Nanobody edits against a DUF2019 domain-containing protein

The target, a DUF2019 domain-containing protein from unclassified Rhodoblastus: MVIKWSQLVIPDLVQEFKQSAMTYYSACDDENFRKQKVKVKHTNKIIEALDCFGAEGRLALVPLLDDPDQGIRVVAAAFLLKRFPEQAIAALEEVRKGPTYFPRMDAWSFLDSYAKGKWCR

The starting nanobody, numbered sequentially along its chain: QVQLQESGGGLVQPGGSLRLSCAASGRTDSDTIMGWFRQAPGKGREFVASILVSSDLTDYTDSVKGRFTISRDNAKNTMYLQMNNLKPEDTATYYCARYLAFPEVDEGSDLAHWGQGTQVTVSS

In silico complex, binder last:
């Protein structure tokens, strides 16, 4: 069965977003380069599908800023940073202080890029 | 394909110093993050230090602040970790890593890469 992202409803897209983020960081730890790239593409397609619902789509990611998984928090924050900066920045500051390798580095990079006016997501 | 090669590990007495090197092959993009991680026996891998290539900003885990210094030499595509005042709890396999931030990653881009590791043992 082939998943068509544009046919999923918001709750299903949010679940796929969570799974994609977790799998991405697992792939980073395992040096699975193909899976890393696949999950970046999957996440971008999920965001495109969420955006088809208008503002309601991205708003559905806001609860993920409090997810217990640092990887879910940091990836959600990346796609909320421009639209919901106060909440996303707070989540990134928490992840940046955390122990988990690649989410911490992502949080640091995202905050730096945003502060320099380079963020476009 | 990006490859990372660590060197400079060894056996040293408490209070001693070591300098780790990580030679990288491949291009350095402006959003590349380079870092050092360590794993002691029976423990998970933990963050030690990182450097944001575009700005040379650095970050350290609390237990190494003031003792370890991360740096890089762009001409040699090499990152360094100067470790001073070493303690037995610093004993671990040290890994370098090269990473592009998640939303910056696309097809054909360099991704998260680990080196093979170099052993640091601090013991009398």
């Amino acid at each position: 069965m082939v998943i068509k992202w544009s046919q999923l409803v918001i709750p299903d897209l949010v679940q796929e977003f969570k799974q994609s983020a977790m799998t991405y960081y697992s792939a980073c730890d395992d040096e699975n380069f193909r899976k890393q790239k696949v999950k970046v593409k999957h996440t971008n397609k999920i965001i495109e599908a969420l955006d088809c619902f208008g503002a309601e789509g991205r708003l559905a990611l806001v609860p993920l800023l409090d997810d217990p998984d640092q990887g879910i928090r940091v990836v959600a924050a990346a796609f909320l940073l421009k639209r919901f900066p106060e909440q996303a920045i707070a989540a990134l500051e928490e992840v940046r202080k955390g122990p988990t390798y690649f989410p911490r580095m992502d949080a640091w990079s995202f905050l730096d890029s945003y502060a320099k006016g380079k963020w476009c997501r | 394909q990006v490859q990372l090669q660590e060197s400079g590990g060894g056996l040293v007495q408490p209070g001693g110093s070591l300098r780790l090197s990580c030679a990288a092959s491949g291009r350095t993009d402006s959003d590349t993050i380079m870092g050092w991680f360590r794993q002691a026996p029976g423990k998970g891998r933990e963050f030690v230090a990182s450097i944001l290539v575009s700005s040379d900003l650095t970050d350290y885990t609390d237990s190494v602040k003031g003792r370890f210094t991360i740096s890089r030499d762009n001409a040699k595509n090499t990152m360094y970790l100067q470790m001073n005042n070493l303690k037995p709890e610093d004993t671990a396999t040290y890994y370098c890593a090269r990473y592009l931030a998640f939303p910056e990653v696309d097809e054909g881009s360099d991704l998260a890469h680990w080196g093979q590791g170099t052993q640091v043992t601090v013991s009398s």

All structures and outcomes here are computed predictions, untested by experiment.

1. The starting design is the first reference. Its CDR2 residue I51 grazes target W108, while L52 rests against target W108 and D112. Hypothetically, would I51K+L52Y make it worse at binding or better? Prediction: Worse. Y52 keeps leucine's partners and K51 still only grazes W108, while binder W114 loses target Y101. The new charge or the larger ring may fit poorly, but the contacts do not say which.

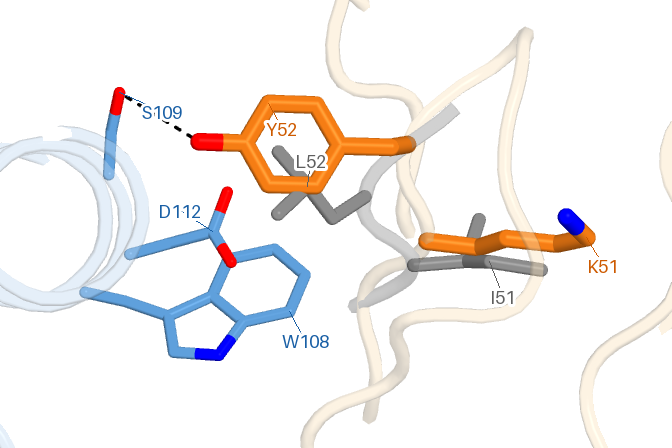
Binder edits I51K+L52Y near target W108, S109 and D112, with old side chains gray, new ones orange and target residues blue. Throughout, dashed lines are the polar contacts of just the one model drawn; the text follows the consensus of the predictions, so the two can differ.

2. Binder S54 in CDR2 brushes target K116, and L100 in CDR3 brushes target Y24. Does binding get worse or better with S54D+L100Y? Prediction: Most likely neither, so the reference stays. D54 forms salt bridges with target K116 and K118, while Y100 remains peripheral. Exposed charge pairs often gain little over contact with water, which may explain the tie.

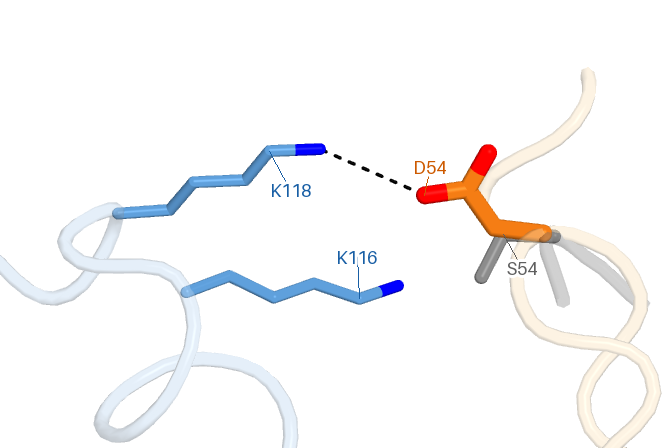
Binder edit S54D with target K116 and K118.

3. Binder S55 in CDR2 skims target D112 and K116. In CDR3, F102 lies against target Y24, V40, T43, V75 and F110, its backbone hydrogen-bonded to target D106. True or false: S55P+F102L would outperform the reference. Prediction: False, it would underperform. The binder cannot be placed reliably, so its new contacts are unknown. Proline may distort CDR2, though the edits cannot be separated here.

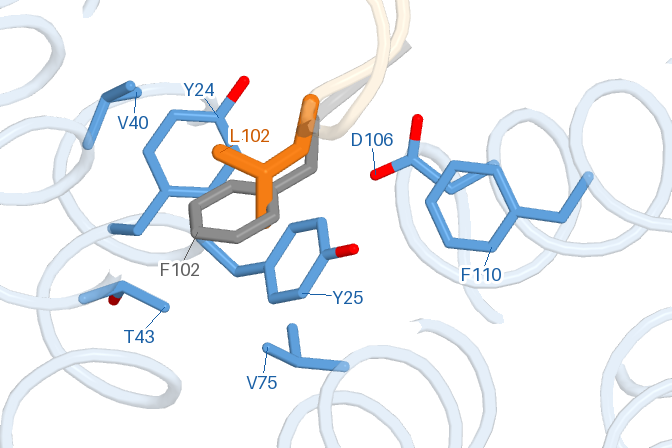
Binder edit F102L among target Y24, V40, V75, D106 and F110.

4. Binder I33 in CDR1 touches target M105, while D59 in CDR2 forms a salt bridge with target R104 and leans on target W108. Would I33Q+D59L weaken binding or strengthen it? Prediction: Weaken it greatly. No dependable bound arrangement emerges. Leucine cannot pair with arginine's charge, a plausible cost, but glutamine's share is unknown.

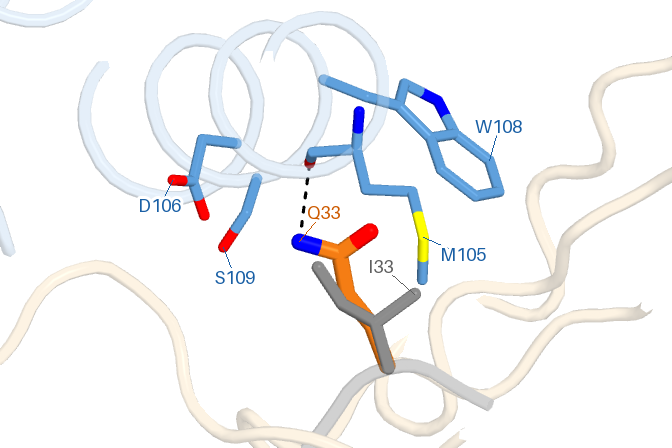
Binder edit I33Q near target M105, W108 and S109.

5. Binder S54 lies at the edge of target K116, and A101 in CDR3 lightly meets target D106, S109 and F110. Is binding worse or better with S54T+A101F? Prediction: Worse, most likely. F101 settles against target S109 and F110, and T54 stays marginal. Binder R45 gains a salt bridge with target E31, but binder W114 loses target Y101. The added ring may shift the binder's seating.

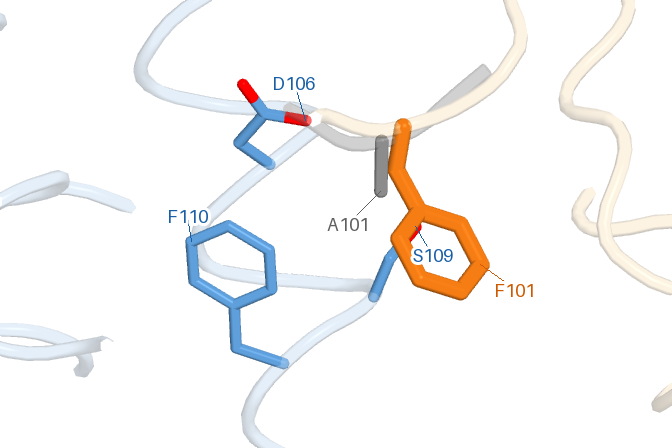
Binder edit A101F with target D106, S109 and F110.

6. Binder I51 grazes target W108. In CDR3, A112 nestles against target C28 and F102, its backbone hydrogen-bonded to target Q36. True or false: I51D+A112S would beat the reference. Prediction: False, the two would roughly tie, and the reference stays. D51 remains marginal, and S112 merely brushes target F33. New contacts, from binder S55 to target D112 and binder V105 to target K37, may offset the losses.

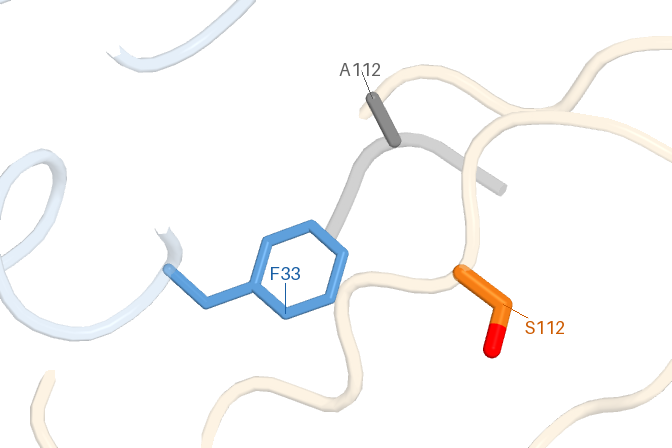
Binder edit A112S near target F33, with the old binder laid onto the new pose.

7. Binder F102 occupies the patch around target Y24, V40 and V75, while its CDR3 neighbor P103 hardly reaches target R121. Hypothetically, would F102L+P103L make binding worse or better? Prediction: Far better, and this candidate becomes the reference. L102 contacts target Y24, Y25 and V40 and keeps the backbone bond to target D106. L103 lies against target F79, F110, W119 and R121, with a backbone hydrogen bond to R121. Covering this aromatic patch probably helps, although neither edit is isolated. The earlier setback with F102L may therefore reflect S55P or the absence of L103.

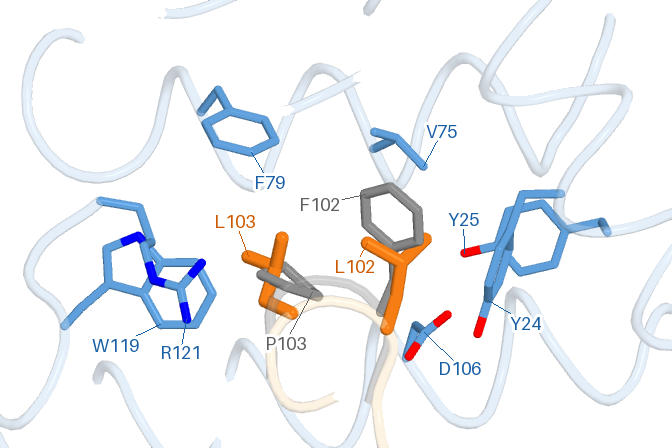
Binder edits F102L+P103L among target Y24, Y25, F79, D106, W119 and R121.

8. In the new reference, binder I33 touches target M105 and W108, and A112 only skims target F33. Does binding get worse or better with I33Q+A112V? Prediction: Much worse, most likely. Q33 hydrogen-bonds to target S109 and the backbone of target M105, and V112 presses on target F102. Hydrogen bonds from binder Y99 to target Y24 and binder H113 to target Q36 disappear. Branched valine may be awkward at this end of CDR3.

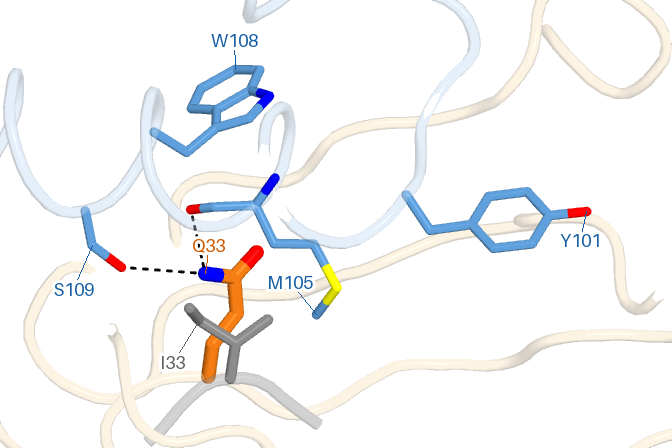
Binder edit I33Q with target Y101, M105, W108 and S109.

9. Binder I33 rests on target M105 and W108, and L111 in CDR3 brushes target F33. True or false: I33Q+L111G would outperform the reference. Prediction: True, it would, and it becomes the reference. Q33 keeps isoleucine's partners and adds hydrogen bonds to target S109 and the M105 backbone. The backbones of G111 and binder A112 bond to target Q36, and A112 returns to target C28. Glycine's flexibility may let the loop settle closer. The same Y99 and H113 bonds vanish as in the previous candidate, so their loss hardly explains that result. I33Q's effect appears to depend on its companion edit.

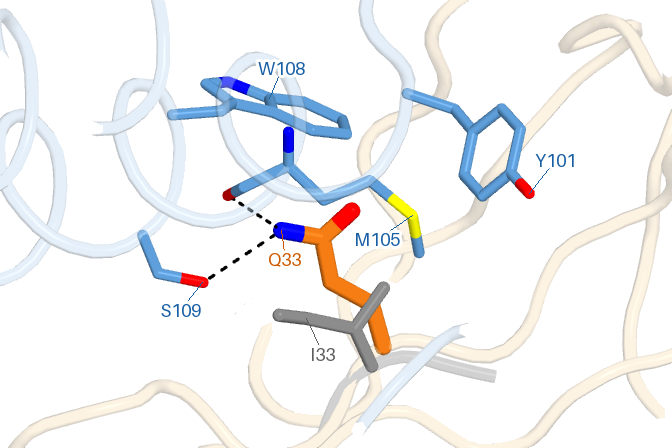
Binder edit I33Q beside target M105, W108 and S109.

10. In CDR3, binder E104 forms a salt bridge with target R121. Binder E107 forms one with target K41, and its backbone bonds to target K37. Would E104Y+E107D make the binder worse or better? Prediction: Worse. D107 preserves glutamate's interactions, whereas Y104 trades the salt bridge for a hydrogen bond to target S113. Leaving the arginine without its acidic partner is the likelier cost.

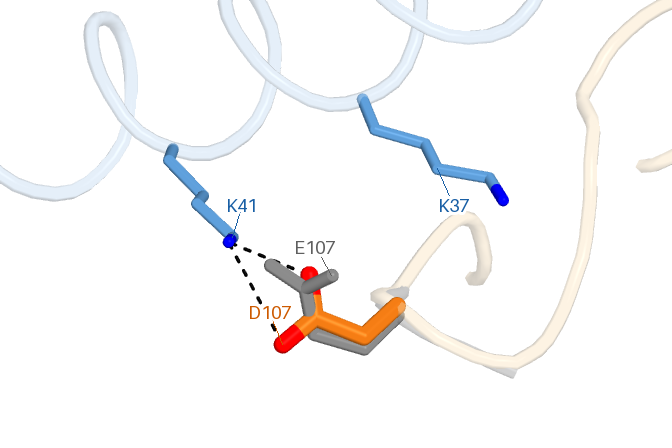
Binder edit E107D with target K37 and K41.

11. Binder E104 pairs with target R121, while A112 fits against target C28 and F102 and bonds through its backbone to target Q36. Which way does binding go with E104Y+A112V? Prediction: Far worse, most likely. Y104 again bonds to target S113. V112 gives up alanine's contacts for target F33, and binder Q33 and F47 lose target W108 and R104, respectively. Valine may displace the binder, compounding the lost salt bridge.

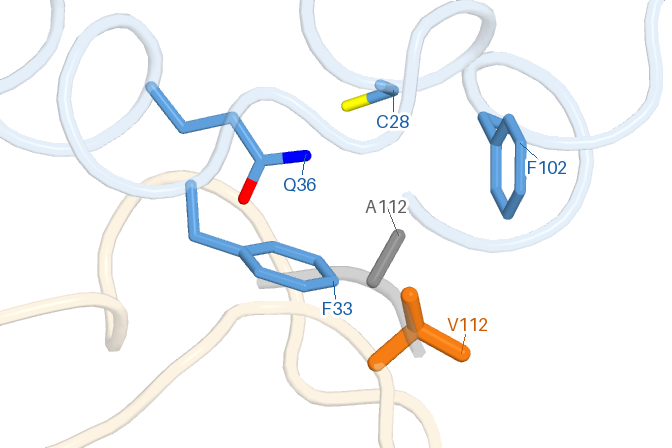
Binder edit A112V near target C28, F33, Q36 and F102.

12. Binder E107 engages target K37 and K41, and A112 meets target C28, Q36 and F102. True or false: E107D+A112V would surpass the reference. Prediction: False, it would fall far short. D107 holds both lysines, but V112 retains only target F102, and binder W114 loses its hydrogen bonds to target C28 and E31. The extra bulk seems to pry this end of the loop away.

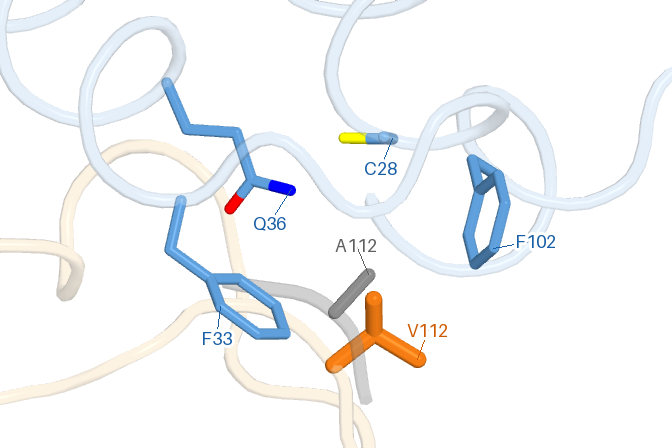
Binder edit A112V beside target C28, F33, Q36 and F102.

13. Binder L100 grazes target Y24, and E104 is paired with target R121. Hypothetically, would L100I+E104Y leave binding worse or better? Prediction: Worse. I100 is as peripheral as leucine, and Y104 once more exchanges target R121 for S113. With the other contacts unchanged, the missing salt bridge is again the main suspect.

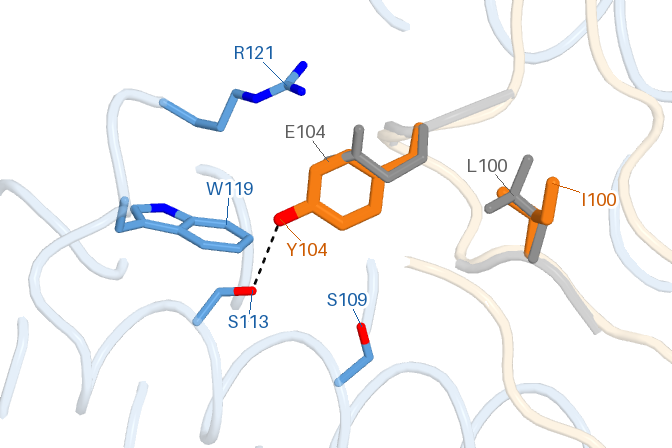
Binder edits L100I+E104Y with target S109, S113, W119 and R121.

14. Binder L100 sits at the fringe of target Y24, and A112 lies close against target C28, Q36 and F102. Does binding get worse or better with L100I+A112V? Prediction: Far worse, most likely. I100 changes little, while V112 keeps only target F102. Binder W114 loses its bond to the target C28 backbone, and binder Q33 and F37 lose target W108 and M105, respectively. Crowding at position 112 may spread across the interface.

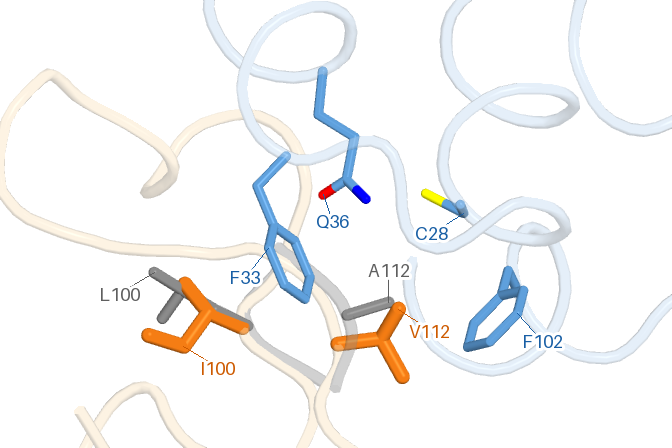
Binder edits L100I+A112V, with target C28, F33, Q36 and F102 drawn.

15. Binder S109 in CDR3 skims target K37, and A112 contacts target C28, Q36 and F102. True or false: S109V+A112V would outdo the reference. Prediction: False, it would trail by a wide margin. V109 stays marginal, and V112 touches target F33 and F102 but loses C28 and Q36. Every candidate carrying A112V fares far worse, whereas the one with serine ties, suggesting that this position needs a small side chain.

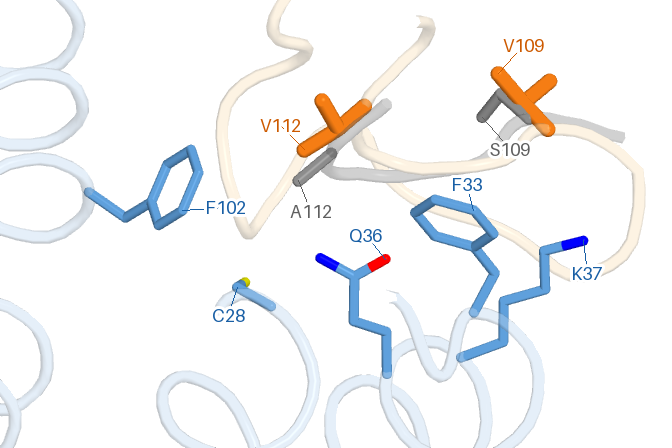
Binder edits S109V+A112V near target C28, F33, Q36, K37 and F102.

16. In CDR3, binder Y99 lies against target F102, M105 and D106 and hydrogen-bonds to D106. Binder L102 touches target Y24, Y25 and V40, its backbone also bonded to D106. Would Y99D+L102V make binding worse or better? Prediction: Far worse. D99 makes no lasting target contact, and V102 keeps only target Y24. Both edits shrink side chains that cover hydrophobic surface, and aspartate may also be repelled by target D106.

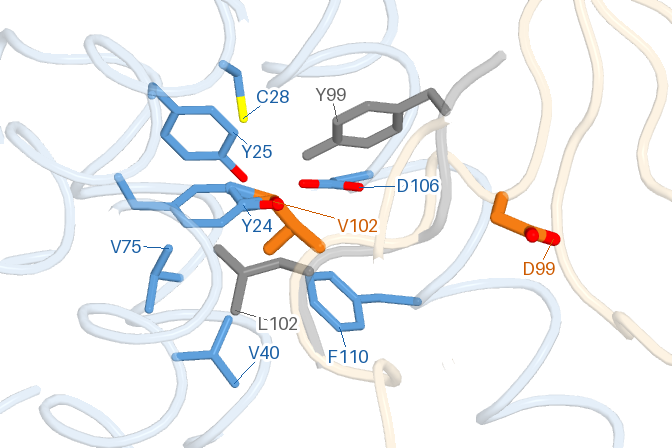
Binder edits Y99D+L102V with target Y24, Y25, V40 and D106.

The best design carries I33Q+F102L+P103L+L111G and is predicted to bind far better than the start, with a confidently modelled interface: QVQLQESGGGLVQPGGSLRLSCAASGRTDSDTQMGWFRQAPGKGREFVASILVSSDLTDYTDSVKGRFTISRDNAKNTMYLQMNNLKPEDTATYYCARYLALLEVDEGSDGAHWGQGTQVTVSS

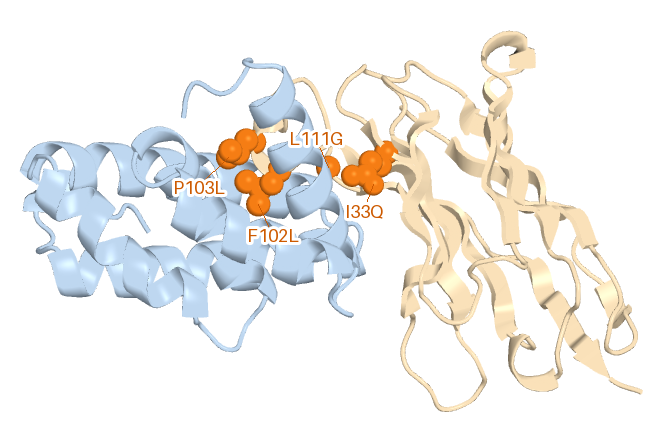
The whole final complex, target pale blue and binder pale orange, with side chains that differ from the start as orange spheres.

What does this target want from a binder? The predictions favor hydrophobic coverage from CDR3: tyrosine at binder position 99 over target F102 and M105, leucine at 102 against target Y24, Y25 and V40, and leucine at 103 against target F79, F110 and W119. They favor acidic side chains at binder positions 59, 104 and 107, facing target R104, R121 and K41. Glycine at 111 and alanine at 112 appear to bring the binder's backbone up to target Q36, and alongside that glycine, binder Q33 supplies hydrogen bonds at target M105 and S109. Binder L52 and L57 cover target W108, while framework residues F37, R45, F47 and W114 surround target Y101.

Above all, the predictions argue against valine at binder position 112. They also discourage removing the acids at 59 and 104, shrinking 99 and 102 together and, more tentatively, proline at 55 or larger rings at 52 and 101. Because all edits come in pairs, each single-position preference remains an inference.